The target is a PUA domain-containing protein from Nitrososphaerota.

Target sequence: MKFHRLSKSDLRRVCEEFAGLGVGSRVKEGAVLEDEGARLYWLDGLILAQEGGLRFPALDEQANATLLRSMPSLVVDMGAVAKIAGGADVMGPGVVKVRGNFGAGNLVVVRDERHDRALAICRALVDSGSIQPRSRGRVAENIHHPGDRVWRLMERLRELLS

Starting nanobody, numbered sequentially along the chain: EVQLQESGGGLVQAGGSLRLSCAASGSIGILYVMGWYRQAPGKQREVVAVINSGGSTNYVDSVKGRFTISRDNAKNTVYLQMNSLKPEDTAVYYCNVRDAFDISREEWGKGTLVTVSS

Structure prediction before any mutation:
């Protein structure tokens, strides 16, 4: 596990790589924590992950509140909450609402219907227009959830930056 | 408030095994991440293994294949089975519980010492 501050040139490059998530070019400070092909970036308070060829925000509502709320989302019923927060893919019958527009391959945040909490970061397997409440089949792949590798890096990063 | 009680630490020779237990008392809700952390003398505390309320596990590479984390949800207890122990595993082992939705809401146990002699 390796931690270091980003140089000015690396900071610019990393901000460009995350521009699709709305990361601006005016970031002043950055750091990276690396472990076995996973990376967790801290960029002026935002916490962003890179794993398996994917770039996505970490599930940290304090650090990433605005970013996570700006993403399209799948709202799931309370019966699906524990499974999805535990790493399960999203099944159509569990979806009660679709917020925003997205295509297959796009990132979405999965949220519970009662408290609107971010349960997981998922990659859509179908277009948003194909999802009706209680539609059938697997509609999103779980890529980040509480207790996974990225979560472990989030815990370590909090300690290193505190 | 949640309180954590670790047990099972002790002195063991290299190649030996130990099983740590952490019982949680109080209300921790349904959605949480529990785990084992360790701190060797003069070093920073590091994660060893975590398990979420759905049973998904994650391990640091240095313990994969040797350590197994498991949980009894009915008893709110987590276990760490440590096999093939090495002198470098010598540390104080801490139990932790974190809210699945607010990583800053956490509780720590007091720790249990594991000493692995060569």
């Amino acid at each position: 596990m390796k931690f270091h501050r980003l140089s000015k040139s690396d900071l610019r490059r990393v901000c460009e790589e995350f521009a699709g998530l709305g990361v601006g070019s005016r970031v002043k400070e950055g750091a990276v924590l690396e472990d076995e092909g996973a990376r967790l970036y801290w960029l002026d308070g935002l916490i962003l992950a890179q794993e398996g060829g994917l770039r996505f925000p970490a599930l940290d509502e304090q650090a990433n509140a605005t970013l996570l709320r700006s993403m399209p989302s799948l709202v799931v019923d309370m019966g699906a909450v524990a499974k999805i927060a535990g790493g399960a893919d999203v099944m159509g019958p569990g979806v009660v609402k679709v917020r925003g527009n997205f295509g297959a391959g796009n990132l979405v945040v999965v949220r519970d219907e009662r408290h609107d909490r971010a349960l997981a970061i998922c990659r859509a397997l179908v277009d948003s227009g194909s999802i009706q409440p209680r539609s059938r089949g697997r509609v999103a792949e779980n890529i980040h959830h509480p207790g996974d590798r990225v979560w472990r890096l989030m815990e370590r990063l909090r300690e290193l930056l505190s | 408030e949640v309180q954590l009680q670790e047990s099972g630490g002790g002195l063991v020779q290299a190649g030996g095994s130990l099983r740590l237990s952490c019982a949680a008392s109080g209300s921790i809700g349904i959605l949480y991440v529990m785990g084992w952390y360790r701190q060797a003398p003069g070093k920073q505390r590091e994660v060893v293994a975590v398990i979420n309320s759905g049973g998904s596990t994650n391990y640091v590479d240095s313990v994969k294949g040797r350590f197994t984390i498991s949980r009894d949800n009915a008893k709110n207890t987590v276990y760490l089975q440590m096999n093939s122990l090495k002198p470098e595993d010598t540390a104080v082992y801490y139990c932790n519980v974190r809210d699945a939705f607010d990583i800053s809401r956490e509780e720590w146990g007091k720790g249990t010492l594991v000493t692995v002699s060569s």

All structures and outcomes here come from computation, not from measured binding.

For this binder, p.Tyr59Ile is predicted to help binding. In CDR2, Tyr59 only grazes target Arg152, and Ile59 makes no lasting contact. The benefit may be indirect, since binder Asn52 gains a hydrogen bond to the target's Gly86 backbone and the backbone of binder Asp61 gains one to target Glu36. This becomes the best design so far.

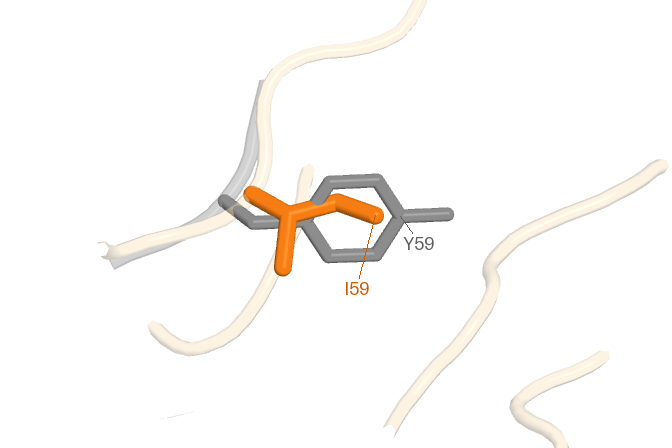
Close-up of p.Tyr59Ile, old side chain gray and new one orange, with no target residues (blue in other close-ups) near enough to draw. Each close-up shows one of several predicted models, with close polar atoms joined by dashes; the discussion ignores those that don't recur across predictions.

Trying p.Asn52Tyr, binding drops sharply, per the model. Asn52 in CDR2 lies against target Gly86 and hydrogen-bonds to the backbones of Gly86 and Pro146. The tyrosine variant cannot be placed reliably, probably because a large ring cannot reproduce a short amide's close fit to the main chain. It is dropped.

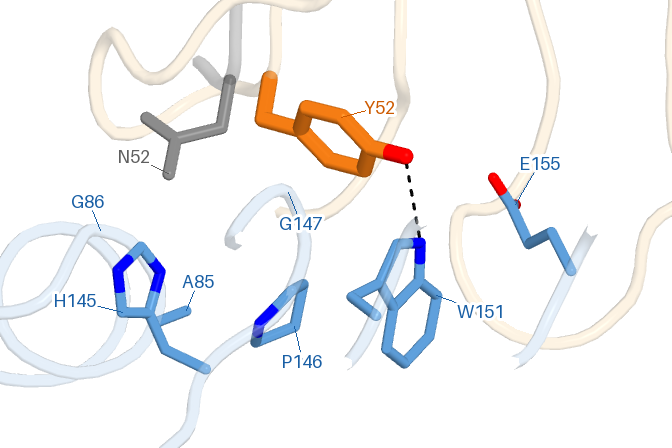
p.Asn52Tyr with target Gly86, His145, Pro146 and Gly147.

For predicted binding, p.Ile59His with p.Arg98Asp is very detrimental. Ile59 has no steady contact to lose, but Arg98 in CDR3 forms a salt bridge with target Glu155. The new pose is uncertain. Putting an acid opposite an acid is the likely problem, though the histidine may contribute. Neither is kept.

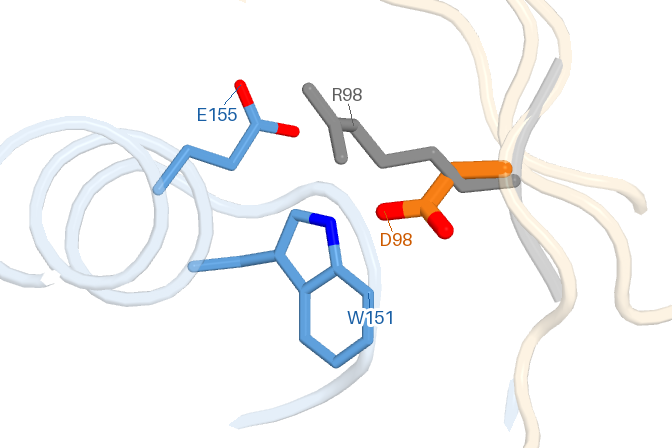
p.Arg98Asp laid onto the earlier pose, with target Trp151 and Glu155.

In the p.Val50Tyr variant, the modelled interaction is weakened. Val50 in CDR2 nestles against target Gly147 and Arg152, whereas the tyrosine version finds no convincing binding mode. A residue this close to a glycine presumably has little room to grow, and valine stays.

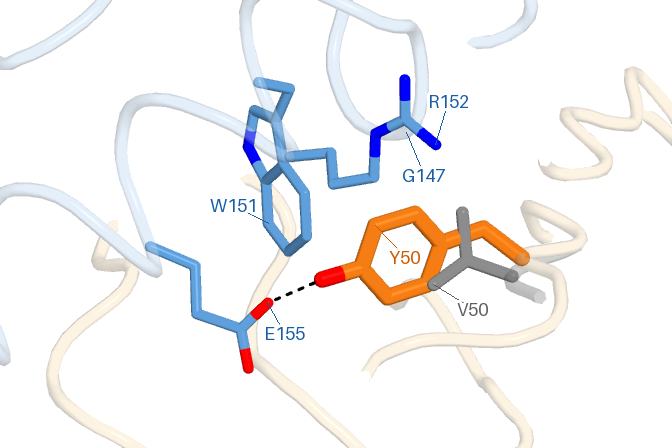
p.Val50Tyr with target Gly147, Trp151, Arg152 and Glu155.

Under p.Gly54Asn and p.Asn58Tyr, both in CDR2, predicted affinity goes down. Gly54 brushes target Gly86, and Asn54 has no stable partner. Asn58 rests against target Asp148, Arg149 and Arg152, hydrogen-bonding to the last. Tyr58 instead meets Glu16, Ala19, Gly24 and Ser25, because the binder adopts a different pose. That suggests the original site accommodates the pair poorly, and it is discarded.

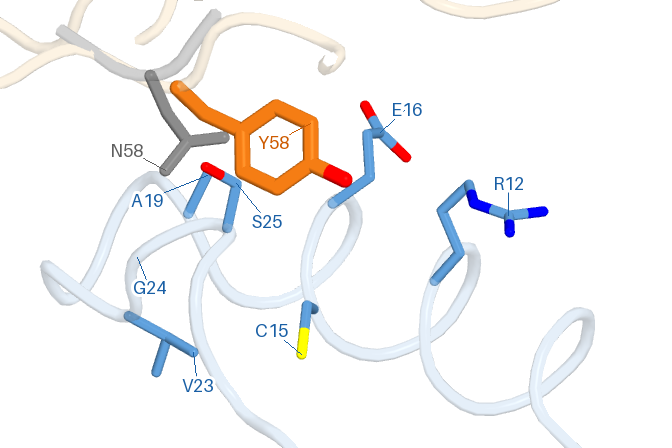
p.Asn58Tyr with the old binder laid onto the new pose, near target Glu16, Ala19, Gly24 and Ser25.

With p.Ile59Tyr and p.Arg105Asn, the binder's expected affinity falls steeply. Neither Ile59 nor CDR3's Arg105 holds a steady target contact, yet the pose becomes unreliable, so contacts don't explain this. Tyr59 merely restores the starting residue, which hints that Arg105 matters indirectly. Both mutations are left behind.

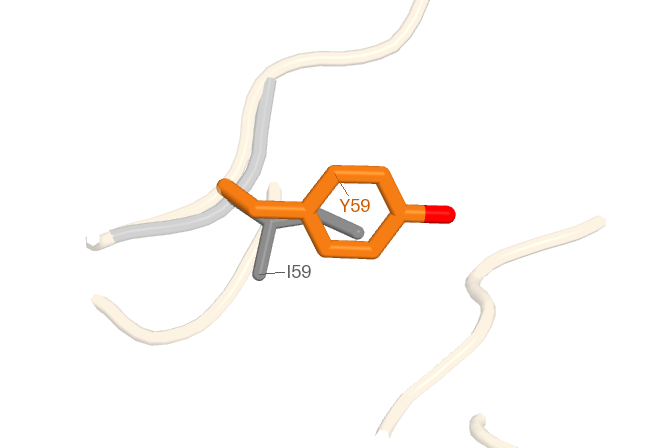
p.Ile59Tyr, with no target residue close enough to draw.

For this binder, p.Leu31Gln plus p.Arg98Glu is predicted to hinder binding severely. Leu31 in CDR1 touches target Ala82, a nonpolar contact that glutamine should suit less well, and position 98 again trades its salt bridge to Glu155 for a like charge. No trustworthy pose emerges. Either mutation could be responsible, and neither is retained.

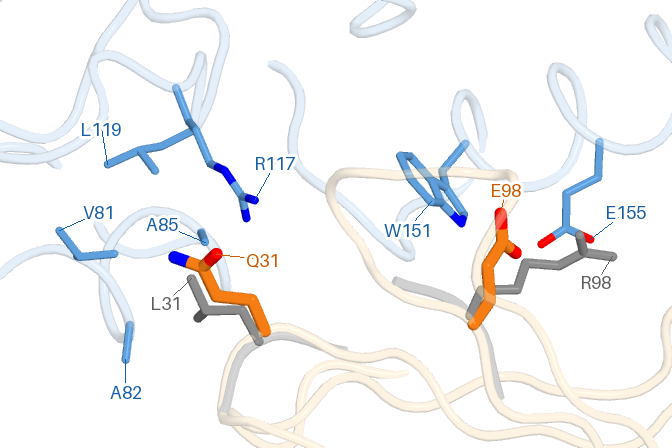
p.Leu31Gln and p.Arg98Glu laid onto the earlier pose, with target Ala82, Trp151 and Glu155.

Trying p.Gly54Gln with p.Asp99Tyr, binding drops a long way in the model. Gly54 only skims target Gly86, and Asp99 in CDR3 only skims Arg117 and Trp151. The variant has no well-defined placement. Such light contacts explain little, though added bulk or altered loop shape could be at fault. The pair is set aside.

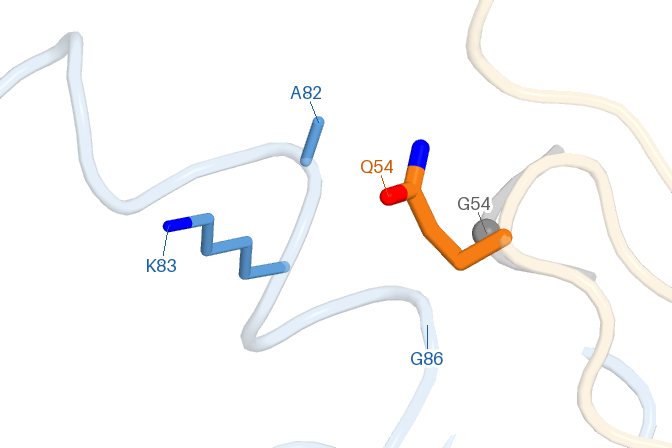
p.Gly54Gln with target Ala82, Lys83 and Gly86.

For computed binding, p.Leu31Phe with p.Asn58Tyr is detrimental. Leu31's contact with target Ala82 and Asn58's hydrogen bond to Arg152 give way to an uncertain pose. Both variants carrying Tyr58 lose ground, which casts suspicion on a bulky ring in that charged patch without isolating it. The best design so far is unchanged.

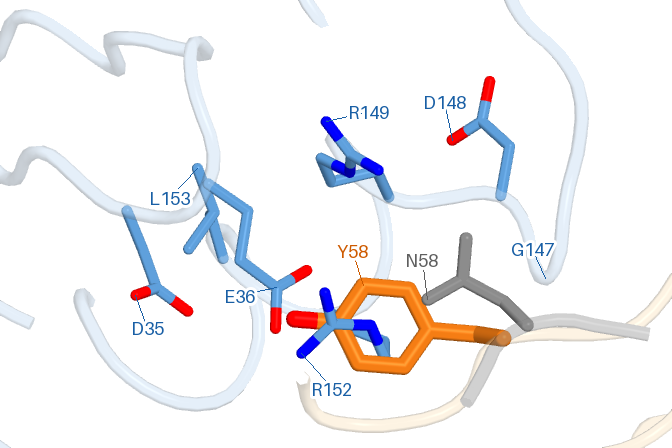
p.Asn58Tyr laid onto the earlier pose, with target Asp148, Arg149 and Arg152.

In the variant with p.Val50Lys and p.Asn58Ser, the predicted interaction is greatly weakened. Both original residues touch target Arg152, and the new complex cannot be modelled with confidence. Lysine would bring a positive charge toward that arginine, while serine may be too short to keep Asn58's hydrogen bond. Neither goes forward.

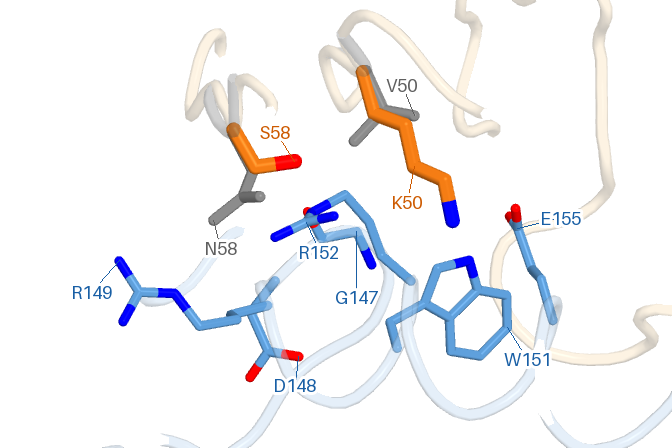
p.Val50Lys and p.Asn58Ser laid onto the earlier pose, with target Gly147, Asp148, Arg149 and Arg152.

Under p.Leu31Phe and p.Arg98Lys, modelled affinity goes up. Phe31 covers target Ala85 as well as Ala82, and Lys98 keeps the Glu155 salt bridge while also leaning on Trp151. Elsewhere, binder Ser56 gains a hydrogen bond to target His145, while Asn52 loses its bond to Gly86 and Ile103 its contact with Met154. Broader nonpolar contact with the charge preserved is a plausible explanation, though credit can't be divided. Both mutations join Ile59 in the best design so far.

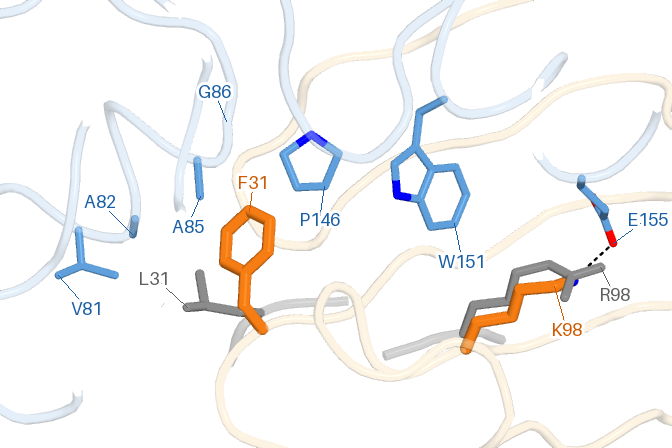
p.Leu31Phe and p.Arg98Lys with target Ala82, Ala85, Trp151 and Glu155.

With p.Phe31Met and p.Phe101Glu, predicted affinity falls heavily. Phe31 lies on target Ala82 and Ala85, and Phe101 in CDR3 on Ala85, Arg117 and Leu119. Without the two rings, the model cannot settle on a pose. Glutamate might seem a match for Arg117, but this patch probably needs nonpolar cover more. Both phenylalanines stay.

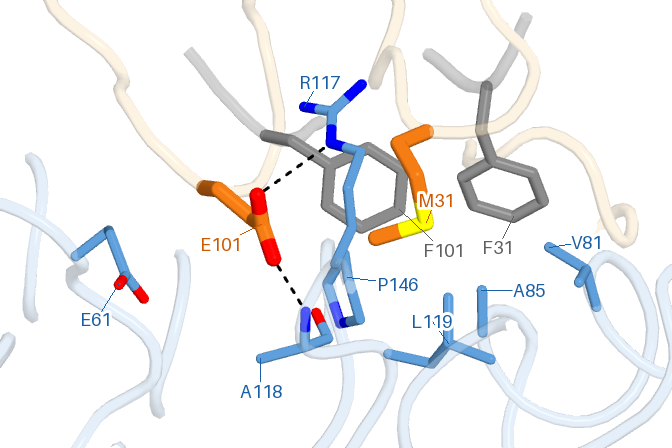
p.Phe31Met and p.Phe101Glu with target Val81, Ala85, Arg117 and Leu119.

For this binder, p.Ile30Glu with p.Ile103Pro is predicted to help binding greatly. Ile30 in CDR1 only just reaches target Arg117, and Glu30 has no persistent contact. In CDR3, Ile103 touches target Trp151 and Arg158, while Pro103 keeps only Trp151. Binder Asn52 regains its bond to Gly86, Phe101 picks up Pro146, and Ser56 loses its bond to His145. These shifts hardly explain so large a gain. Proline may stiffen CDR3, or glutamate may suit an exposed position, but neither is tested alone. Both enter the best design so far.

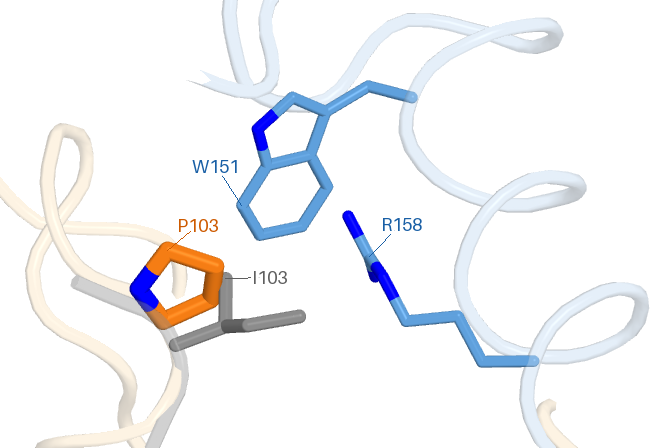
p.Ile103Pro with target Trp151 and Arg158.

Trying p.Ser56Trp with p.Asn58Lys, binding drops drastically, per the model. Ser56 in CDR2 makes only glancing contact with target Gly86 and His145, while Asn58 touches Asp148 and hydrogen-bonds to Arg152. The variant's placement is doubtful. Tryptophan may crowd the site, and lysine may be repelled by the nearby arginines. The pair is rejected.

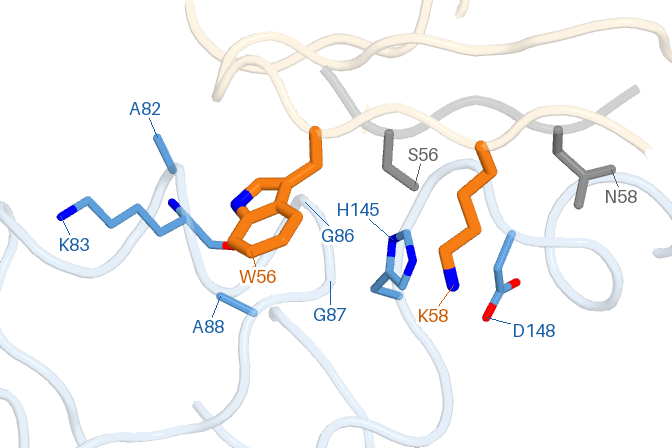
p.Ser56Trp and p.Asn58Lys with target Gly86, His145 and Asp148.

For predicted binding, p.Asn58Asp is about neutral. Aspartate replaces the hydrogen bond to target Arg152 with salt bridges to Arg149 and Arg152, but sits near the like charge of Glu36 and still touches Asp148. Binder Asp61 also gains a salt bridge to Arg149 and Ser56 a hydrogen bond to His145, while Phe101 loses Pro146. The gains and costs apparently cancel in this patch of mixed charge, so Asn58 stays.

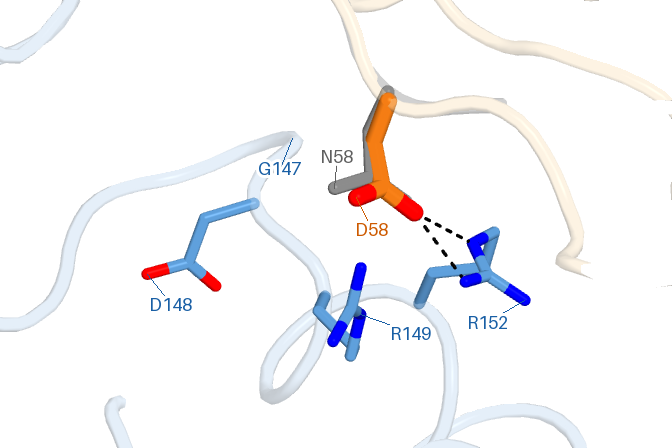
p.Asn58Asp with target Asp148, Arg149 and Arg152.

In the variant with p.Phe31Lys and p.Asn52Met, the computed interaction is much weaker. Phe31 now sits against target Val81, Ala82 and Arg117, an unpromising setting for a positive charge, and methionine cannot make Asn52's hydrogen bonds to the Gly86 and Pro146 backbones. No dependable pose results. Either change could account for it, and neither is kept.

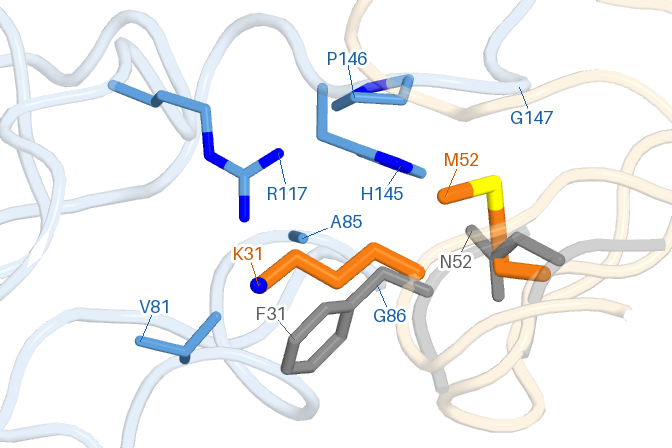
p.Phe31Lys and p.Asn52Met with target Val81, Gly86, Arg117 and Pro146.

The best design overall carries p.Ile30Glu, p.Leu31Phe, p.Tyr59Ile, p.Arg98Lys and p.Ile103Pro. It has a confidently modelled interface and is predicted to bind far better than the start.

Final sequence: EVQLQESGGGLVQAGGSLRLSCAASGSIGEFYVMGWYRQAPGKQREVVAVINSGGSTNIVDSVKGRFTISRDNAKNTVYLQMNSLKPEDTAVYYCNVKDAFDPSREEWGKGTLVTVSS

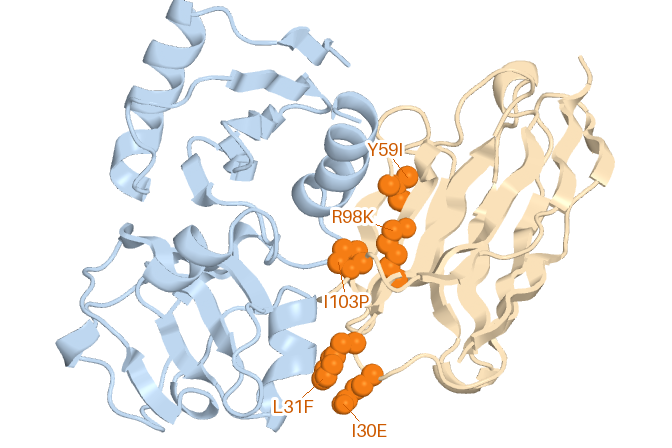
The whole final complex, target pale blue and binder pale orange, with side chains that differ from the start as orange spheres.

Against this target, the predictions favor aromatic residues at binder positions 31 and 101, covering target Val81, Ala82, Ala85, Arg117 and Leu119. They favor a compact valine at 50 against Gly147, and asparagine at 52 to bond with the Gly86 and Pro146 backbones. Position 58 does best with asparagine or aspartate facing Arg152, and position 98 with a positive charge facing Glu155. Binder Val33, Tyr37, Val47 and Ala100 also line the interface but are never varied. Ile59 and the pairing of Glu30 with Pro103, which rests on Trp151, are favored for less obvious reasons.

The predictions argue most directly against tyrosine at 50 or 52. From combined mutations, they also caution against acids at 98 or 101, lysine at 31, 50 or 58, and added bulk at 54, 56, 58 or 99. Extra salt bridges near 58 bring no predicted gain, and even positions without steady contacts can shift the outcome.